# Fitting a nanobody to a strand of an ErfK/YbiS/YcfS/YnhG protein

An arginine sits just past the end of a short strand on this target, an ErfK/YbiS/YcfS/YnhG family protein from Actinomycetes. It offers a binder a positive charge, hydrogen bonds and a long side chain to lean on. Every structure and binding effect described here was computed, not measured.

The target sequence: MKASQTGYRLVVARKDHRLRVYDKQAVVLDEPTAVGTGDTPTPGGKFYLTELLQPRNPAGAYGPYAFGLSGFSTTLESFEGRAPVIGIHGTNQPNLLGQDVSHGCIRVSNDVITRLARLLPLGTPVEIVA

The starting nanobody: QVQLVESGGGLVQAGGSLRLSCAASGSNFSKLKDGWYRQAPGKQRELVAVIRSSGRTFYADSVEGRSTISSDNAKNTVYLQLSSLKPEDTAVYYCNATYTLPGDPDFDSVYWGQGTQVTVSS

Predicted complex (target, then binder):
């Protein structure tokens, strides 16, 4: 279904802690997020989905799926002095959605990341706003 | 990056057969498994069949006995043979593939195709 759904774009509103998927002008998904702290902020700007990953432990900190975003390392964690990886993934702490708690990644519930993994093709534009 | 392209869908009468193909191109990462899924209008995407790199297969109850998943590694293509088709098999069929992620013990890479429509008329 991914390639036949033209016009998908993803918008993350950091201050509102919302992740929305648009199909042209229609909002087809609008869900809460957690984003980066003031010390490790989720950067604003225009990105795209570059990879879809399946954590081997779906009950872990990343949940059942993770997307990588353009312009950053291909891993979802910083390592050995490299810039933090910015991605969108699930969580084993859904009670923290709506808060500034990550090291820069965007967290959603596990049901939401599963829906995104089914819906969004790689290359889908992502805009991260204030 | 891996791209997956499904083909072989179409309109078929109930009781008929189709063979769907999923051709992979791009990356050389080690493949772990291939799957076929389907999504009927107004329903969630559901698993149809999986083939692991070992050759082991799994089939959803709804298609067991009426479907066969197989692979041709030389052509980087996975097939789903559907037989004894019923109107309820009408759906968009998607392939996916899961590959190791080199150097990362905690993650695998997942790719989806764009889907191919299967319509079974009564």
């Amino acid at each position: 279904m991914k390639a036949s759904q033209t016009g998908y774009r993803l918008v993350v509103a950091r201050k509102d802690h919302r992740l929305r998927v648009y199909d042209k002008q229609a909002v087809v998904l609008d869900e809460p997020t957690a984003v980066g702290t003031g010390d490790t902020p989720t950067p604003g700007g225009k990105f795209y989905l570059t990879e879809l990953l399946q954590p081997r432990n779906p009950a872990g900190a990343y949940g059942p799926y993770a997307f990588g975003l353009s312009g950053f390392s291909t891993t979802l964690e910083s390592f050995e002095g490299r810039a933090p990886v910015i991605g969108i993934h699930g969580t084993n702490q859904p009670n923290l959605l709506g808060q500034d708690v990550s090291h820069g990644c965007i967290r959603v519930s596990n049901d939401v990341i599963t829906r995104l993994a089914r819906l969004l093709p790689l290359g889908t534009p992502v805009e991260i706003v204030a | 990056q891996v791209q997956l392209v499904e083909s072989g869908g179409g309109l078929v009468q109930a009781g008929g057969s189709l063979r769907l193909s999923c051709a992979a191109s791009g990356s050389n990462f080690s493949k772990l498994k291939d799957g076929w899924y389907r999504q009927a209008p107004g329903k969630q995407r559901e698993l149809v069949a999986v083939i692991r790199s070992s050759g082991r297969t799994f089939y959803a109850d709804s298609v067991e006995g009426r479907s066969t998943i197989s692979s041709d590694n030389a052509k980087n293509t996975v097939y789903l043979q559907l037989s004894s088709l019923k109107p309820e098999d009408t759906a968009v069929y998607y392939c996916n593939a899961t590959y190791t992620l080199p150097g990362d013990p905690d993650f695998d890479s997942v790719y989806w195709g764009q889907g191919t429509q299967v319509t079974v008329s009564s």

Numbering runs sequentially along each chain and follows no antibody scheme. In the starting model, the nanobody's CDR3 loop paired backbone to backbone with the target's Leu52, Gln54 and that arginine, Arg56. The binder's framework residue Arg45 met target Arg118 on a helix. A script chose the mutations, applying each set to the best design so far, the current lead.

## CDR3 along the target strand

The first variant combined Leu32→Lys in CDR1 with Thr98→Ala and Asp108→Tyr in CDR3. Leu32 had no lasting contact, Thr98 grazed target Gln54, and Asp108 paired with that residue's backbone while forming a salt bridge to target Arg56. The variant showed greatly reduced predicted binding. It yielded no reliable pose, so the blame could not be placed on any one mutation.

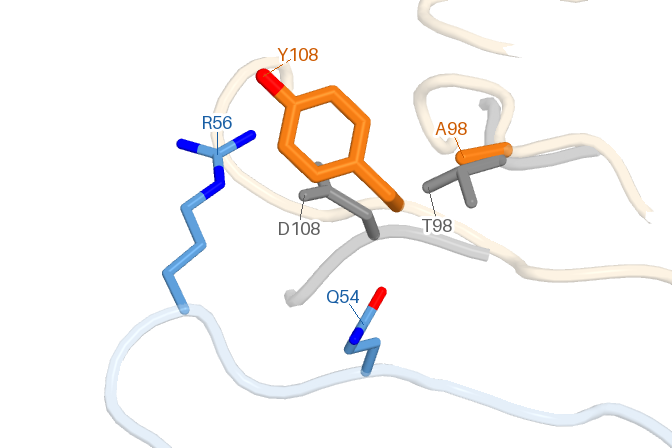
Asp108→Tyr and Thr98→Ala overlaid on the earlier pose near target Gln54 and Arg56, with old side chains gray, new ones orange and target residues blue. In every panel, a dashed line is a polar contact in that particular model; the text follows the consensus of the predictions, so the two can differ.

Val110→Gly and Tyr111→Leu changed a valine that lay against target Leu52 and Gln54, and a tyrosine that rested on target Leu122. Built from the starting design, this variant was predicted to be much the weaker binder. Its placement was uncertain. Glycine probably removed useful packing and made the paired backbone too flexible, though the tyrosine may also have mattered.

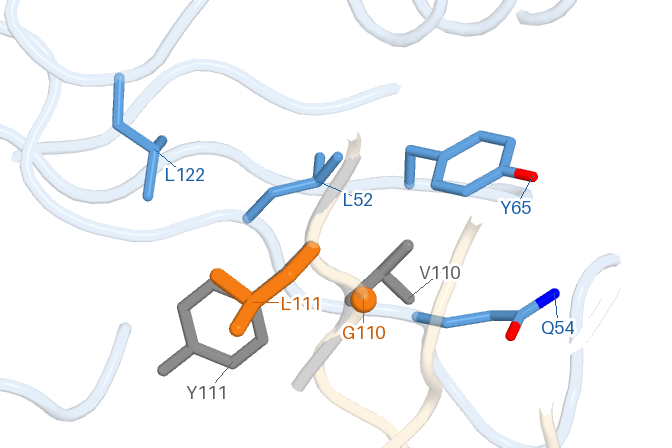
Val110→Gly and Tyr111→Leu overlaid on the earlier pose, with target Leu52, Gln54 and Leu122.

Next came Thr98→Lys, Leu101→Ile and Asp106→Asn. Thr98 and Leu101 brushed target Gln54 and Leu53, respectively, while Asp106 shared a backbone hydrogen bond with target Arg56. Modelled binding strength shrank sharply. No dependable pose emerged, and the old contacts did not explain so large a loss.

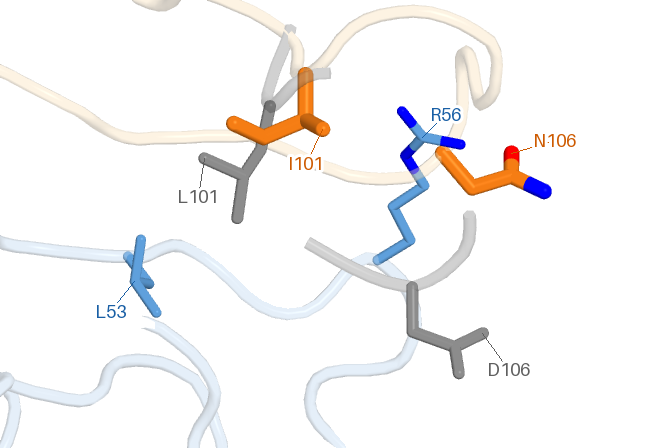
Leu101→Ile and Asp106→Asn overlaid on the earlier pose, with target Leu53 and Arg56.

Leu101→Val, Phe107→Leu and Ser109→Gln altered two residues that skimmed the strand, plus a phenylalanine nestled against target Leu53, Pro55 and Tyr62. Engineered into the current lead, they greatly loosened predicted binding. The nanobody could not be placed with confidence, perhaps because leucine could not replace the ring's broad nonpolar face.

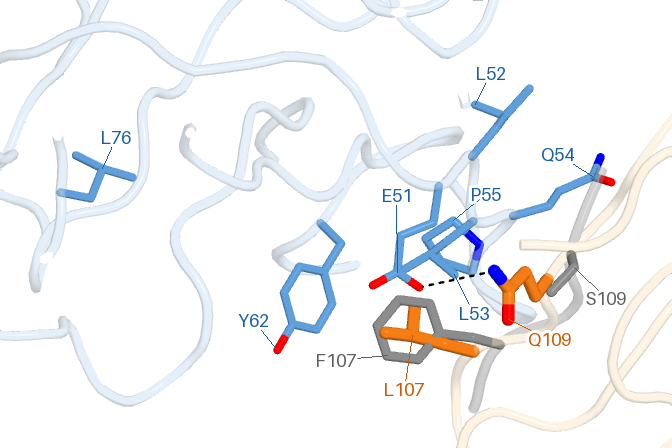
Phe107→Leu and Ser109→Gln beside target Leu52, Leu53, Pro55 and Tyr62.

## Around Arg56 and the neighbouring loop

Leu32→Tyr, Asp104→Phe and Asp108→Tyr replaced the noncontacting leucine and two aspartates, the first grazing target Arg56 and the second salt-bridged to it. With these changes, predicted affinity rose, and the variant became the current lead.

Phe104 reached the target loop at Arg82, Ala83 and Pro84. Tyr108 kept the backbone pairing, lay against target Gln54 and Arg56, and hydrogen-bonded to the arginine. The binder's Phe107 also gained target Ile86, while Tyr32 stayed out of contact. Aromatic packing seemingly outweighed the lost salt bridge, although Asp108→Tyr had fared badly in different company.

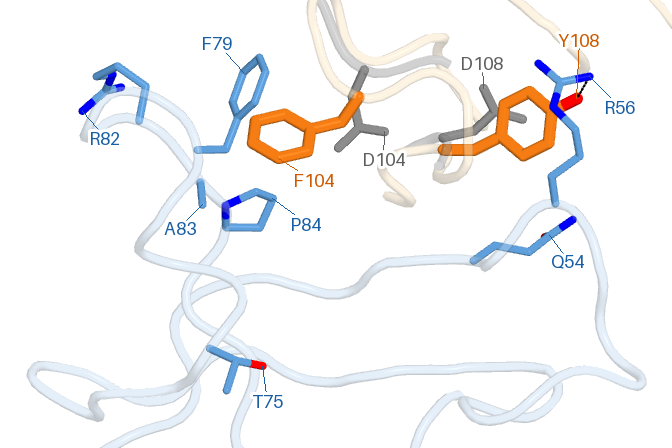
Asp108→Tyr and Asp104→Phe with target Gln54, Arg56, Arg82, Ala83 and Pro84.

Gly103→Glu, Pro105→Glu and Ser109→Ala followed. Gly103 had no stable partner, Pro105's backbone bonded to target Arg56, and Ser109 skimmed target Leu52 and Leu53. The variant showed reduced binding in the prediction. Glu103 only brushed target Arg82, and the other two positions kept their contacts, but hydrogen bonds vanished between binder Arg45 and target Arg118 and between binder Tyr108 and target Arg56. The loop may have settled differently.

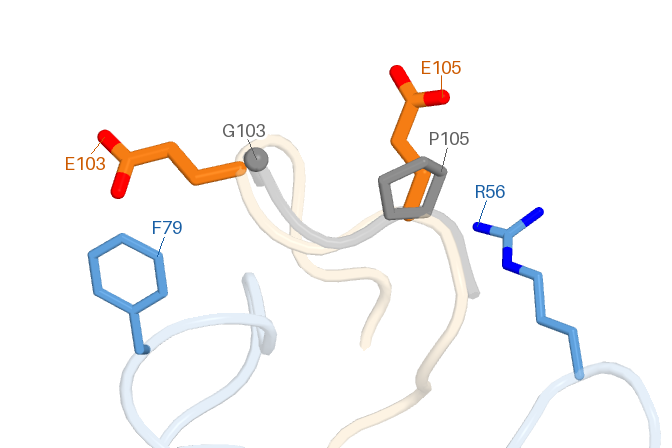
Pro105→Glu and Gly103→Glu near target Arg56 and Phe79.

Asp106→Ser, Phe107→Tyr and Tyr108→Arg changed the two residues paired with the backbone of target Arg56 and Gln54, and the ring between them, which touched target Leu53, Pro55, Tyr62 and Ile86. Against the current lead, this was computed to be a far weaker binder, with no trustworthy pose. A hydroxyl in a largely nonpolar patch and a positive charge beside target Arg56 were both plausible liabilities.

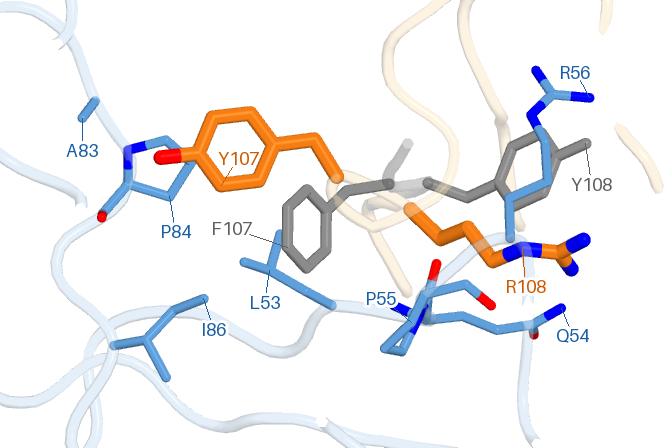
Phe107→Tyr and Tyr108→Arg overlaid on the earlier pose, with target Gln54, Pro55, Arg56 and Ile86.

Phe104→Gly and Val110→Thr replaced the ring on the target's Arg82–Pro84 loop and the valine on target Leu52 and Gln54. Expected binding strength shrank drastically, and the model found no convincing arrangement. Glycine has no side chain to pack, and threonine swaps one of valine's methyls for a hydroxyl, so either could have cost nonpolar contact.

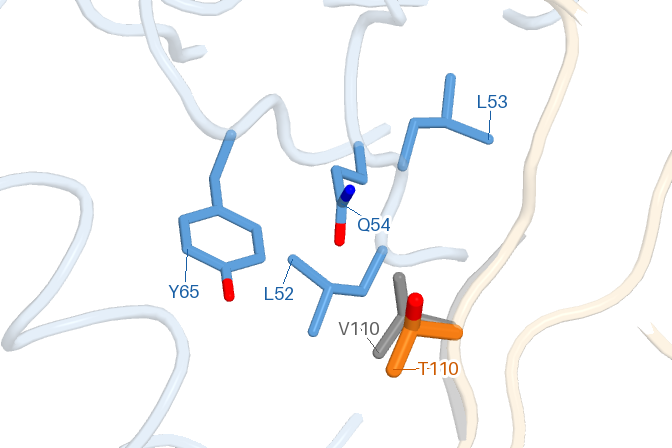
Val110→Thr overlaid on the earlier pose, with target Leu52, Gln54 and Tyr65.

## The CDR3 turn and its flanks

Leu101→His and Gly103→Glu changed a leucine lightly touching target Leu53 and Pro84, and a glycine without a partner. Introduced together, they tightened predicted binding and were carried forward. His101 hydrogen-bonded to target Glu51, which leucine's side chain cannot do, while Glu103 made no steady contact. The new bond was a plausible cause, but histidine was not tested alone.

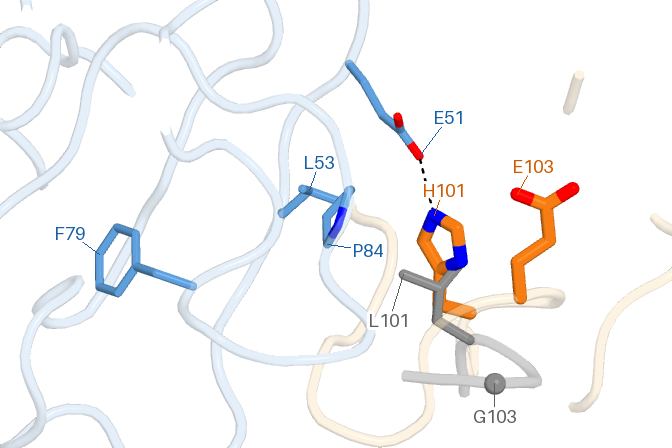
Leu101→His and Gly103→Glu with target Glu51, Leu53, Phe79 and Pro84.

Phe104→Met and Tyr108→Arg exchanged the rings lying on the target's Arg82–Pro84 loop and on its Gln54 and Arg56. Modelled affinity fell, and the pose shifted. Met104 touched target Ala83, Pro84 and Ile86, Arg108 bonded to target Gln54 but left Arg56, and the binder's Trp112 lost its hold on target Ala117 and Arg118. Repulsion between binder Arg108 and target Arg56 may have contributed.

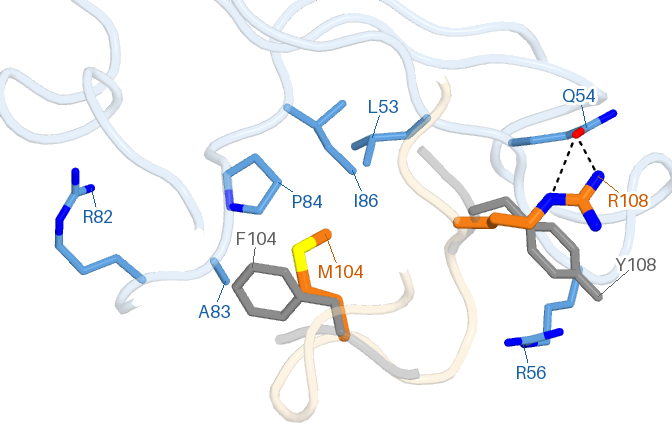
Tyr108→Arg and Phe104→Met with target Gln54, Arg56, Ala83, Pro84 and Ile86.

Glu103→Asp shortened a noncontacting side chain, and Pro105→Leu replaced the proline whose backbone bonded to target Arg56. This variant showed much poorer predicted binding. The backbone bond survived, Asp103 grazed target Arg82, and binder Tyr111 picked up target Leu122. However, the binder's Phe104, Phe107 and Tyr108 lost packing on target Arg82, Ile86 and Gln54, respectively, suggesting that the altered turn presented its rings less well.

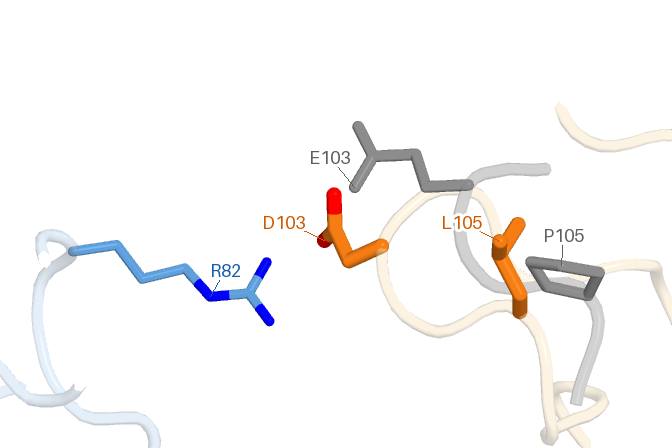
Pro105→Leu and Glu103→Asp near target Arg82.

Asp34→Ser in CDR1 and Thr57→Pro in CDR2, both at noncontacting positions, came with Ser109→Leu, where serine skimmed target Leu52 and Leu53. The variant was predicted to be the stronger binder and became the current lead. Leu109 settled against target Leu53 as binder Phe107 gave up that contact, while Ser34 and Pro57 found no partners. Leucine against leucine is a favourable nonpolar match, though the other mutations may have helped indirectly.

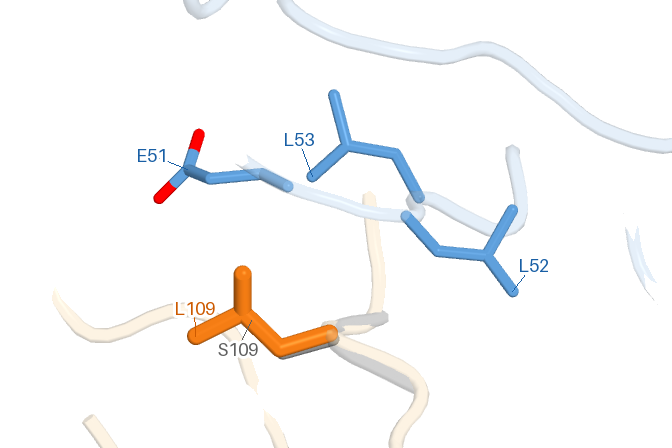
Ser109→Leu beside target Glu51, Leu52 and Leu53.

Lys33→Ser, Arg52→Lys and Pro105→Ser altered two noncontacting binder residues in CDR1 and CDR2, and the proline bonded to target Arg56. Predicted binding strength persisted at about the same level, so the current lead stayed. Ser105 kept the backbone bond, and the binder's Gln44 and Phe107 gained contact with target Arg115 and Leu53, respectively. Proline itself was apparently not essential.

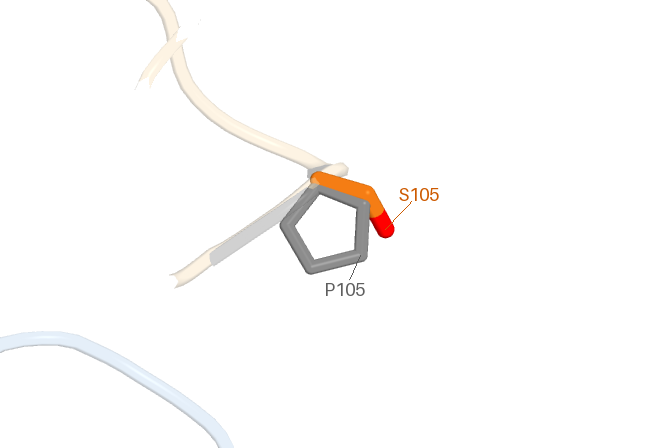
Pro105→Ser, with no target residue close enough to be drawn.

## The patch between Pro55 and Pro84

Pro105→Glu, Phe107→Trp and Tyr111→Lys changed that same proline, the ring now touching target Pro55, Tyr62, Ala83, Pro84 and Ile86, and the tyrosine on target Leu122. Placed in the current lead, they loosened computed binding. Glu105 kept the backbone bond, and Trp107 reached target Leu53, Gln54 and Ala66 but left Ala83. Lys111 made no lasting contact, and binder Val110 traded target Gln54 for Tyr65. The larger ring may have fitted less well, or failed to offset the other changes.

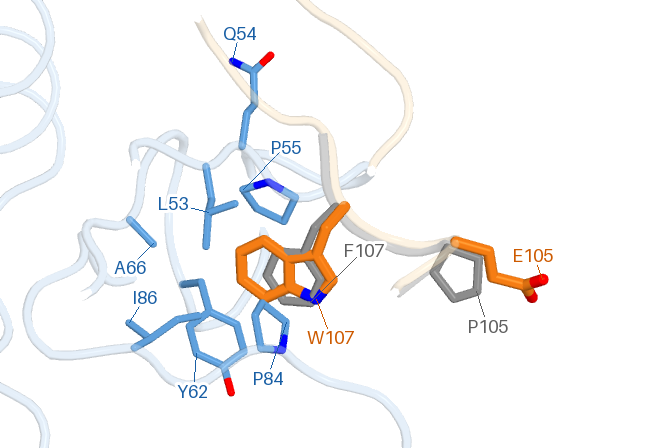
Phe107→Trp and Pro105→Glu with target Pro55, Tyr62, Ala66, Pro84 and Ile86.

Phe104→Ala, Pro105→Ala and Phe107→Ile replaced both rings contacting target Ala83 and Pro84, along with the proline bonded to target Arg56. Predicted affinity fell steeply, leaving no credible pose. The smaller side chains probably could not cover the same surface.

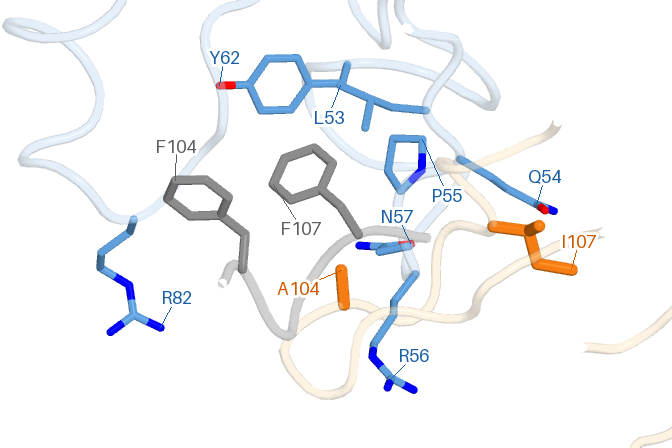
Phe107→Ile and Phe104→Ala overlaid on the earlier pose, with target Pro55, Arg56, Tyr62 and Arg82.

Lys31→Leu, Phe104→Tyr and Leu109→Ala changed a noncontacting CDR1 lysine, the ring on the target's Arg82–Pro84 loop, and the leucine on target Leu53. The variant showed reduced modelled binding. Tyr104 kept the loop contacts, but Ala109 only skimmed the strand. Binder Phe107 traded target Ala83 for Leu53, and binder Arg45 lost a hydrogen bond to target Arg118, although binder His101 regained one to target Glu51. Lost leucine packing was a reasonable, unproven explanation.

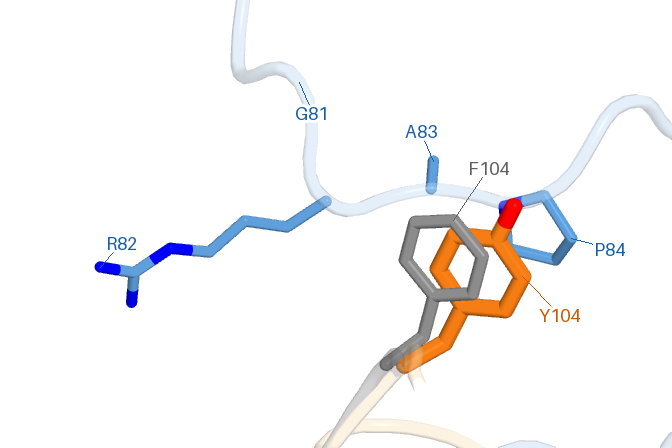
Phe104→Tyr against target Gly81, Arg82, Ala83 and Pro84.

## What this target wants

The best design carried Leu32→Tyr, Asp34→Ser, Thr57→Pro, Leu101→His, Gly103→Glu, Asp104→Phe, Asp108→Tyr and Ser109→Leu. It was predicted to bind far better than the starting nanobody, with a confidently modelled interface.

Its sequence: QVQLVESGGGLVQAGGSLRLSCAASGSNFSKYKSGWYRQAPGKQRELVAVIRSSGRPFYADSVEGRSTISSDNAKNTVYLQLSSLKPEDTAVYYCNATYTHPEFPDFYLVYWGQGTQVTVSS

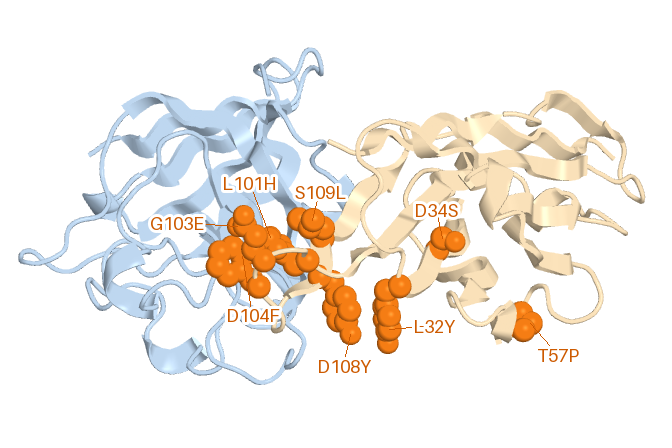
The final complex, with the target pale blue, the binder pale orange and side chains that differ from the start as orange spheres.

The predictions favored a CDR3 whose positions 106, 108 and 110 paired with the backbone of target Arg56, Gln54 and Leu52. On that scaffold they preferred aromatic and nonpolar side chains: Phe104 on the target's Arg82–Pro84 loop, Phe107 among its Pro55, Tyr62 and Ile86, Tyr108 along its Arg56, Leu109 on its Leu53, Val110 on its Leu52 and Tyr111 on its Leu122. The binder's Arg45 and Trp112 held the target helix at Arg118. Binder His101 was less certain, since its hydrogen bond was absent from the final interface.

The predictions disfavored variants with small or nonaromatic residues at binder position 104, any tested substitute for Phe107, arginine at 108, alanine at 109, or glycine or threonine at 110. Because the mutations always came in groups, these are choices to be wary of, with no individual cost established.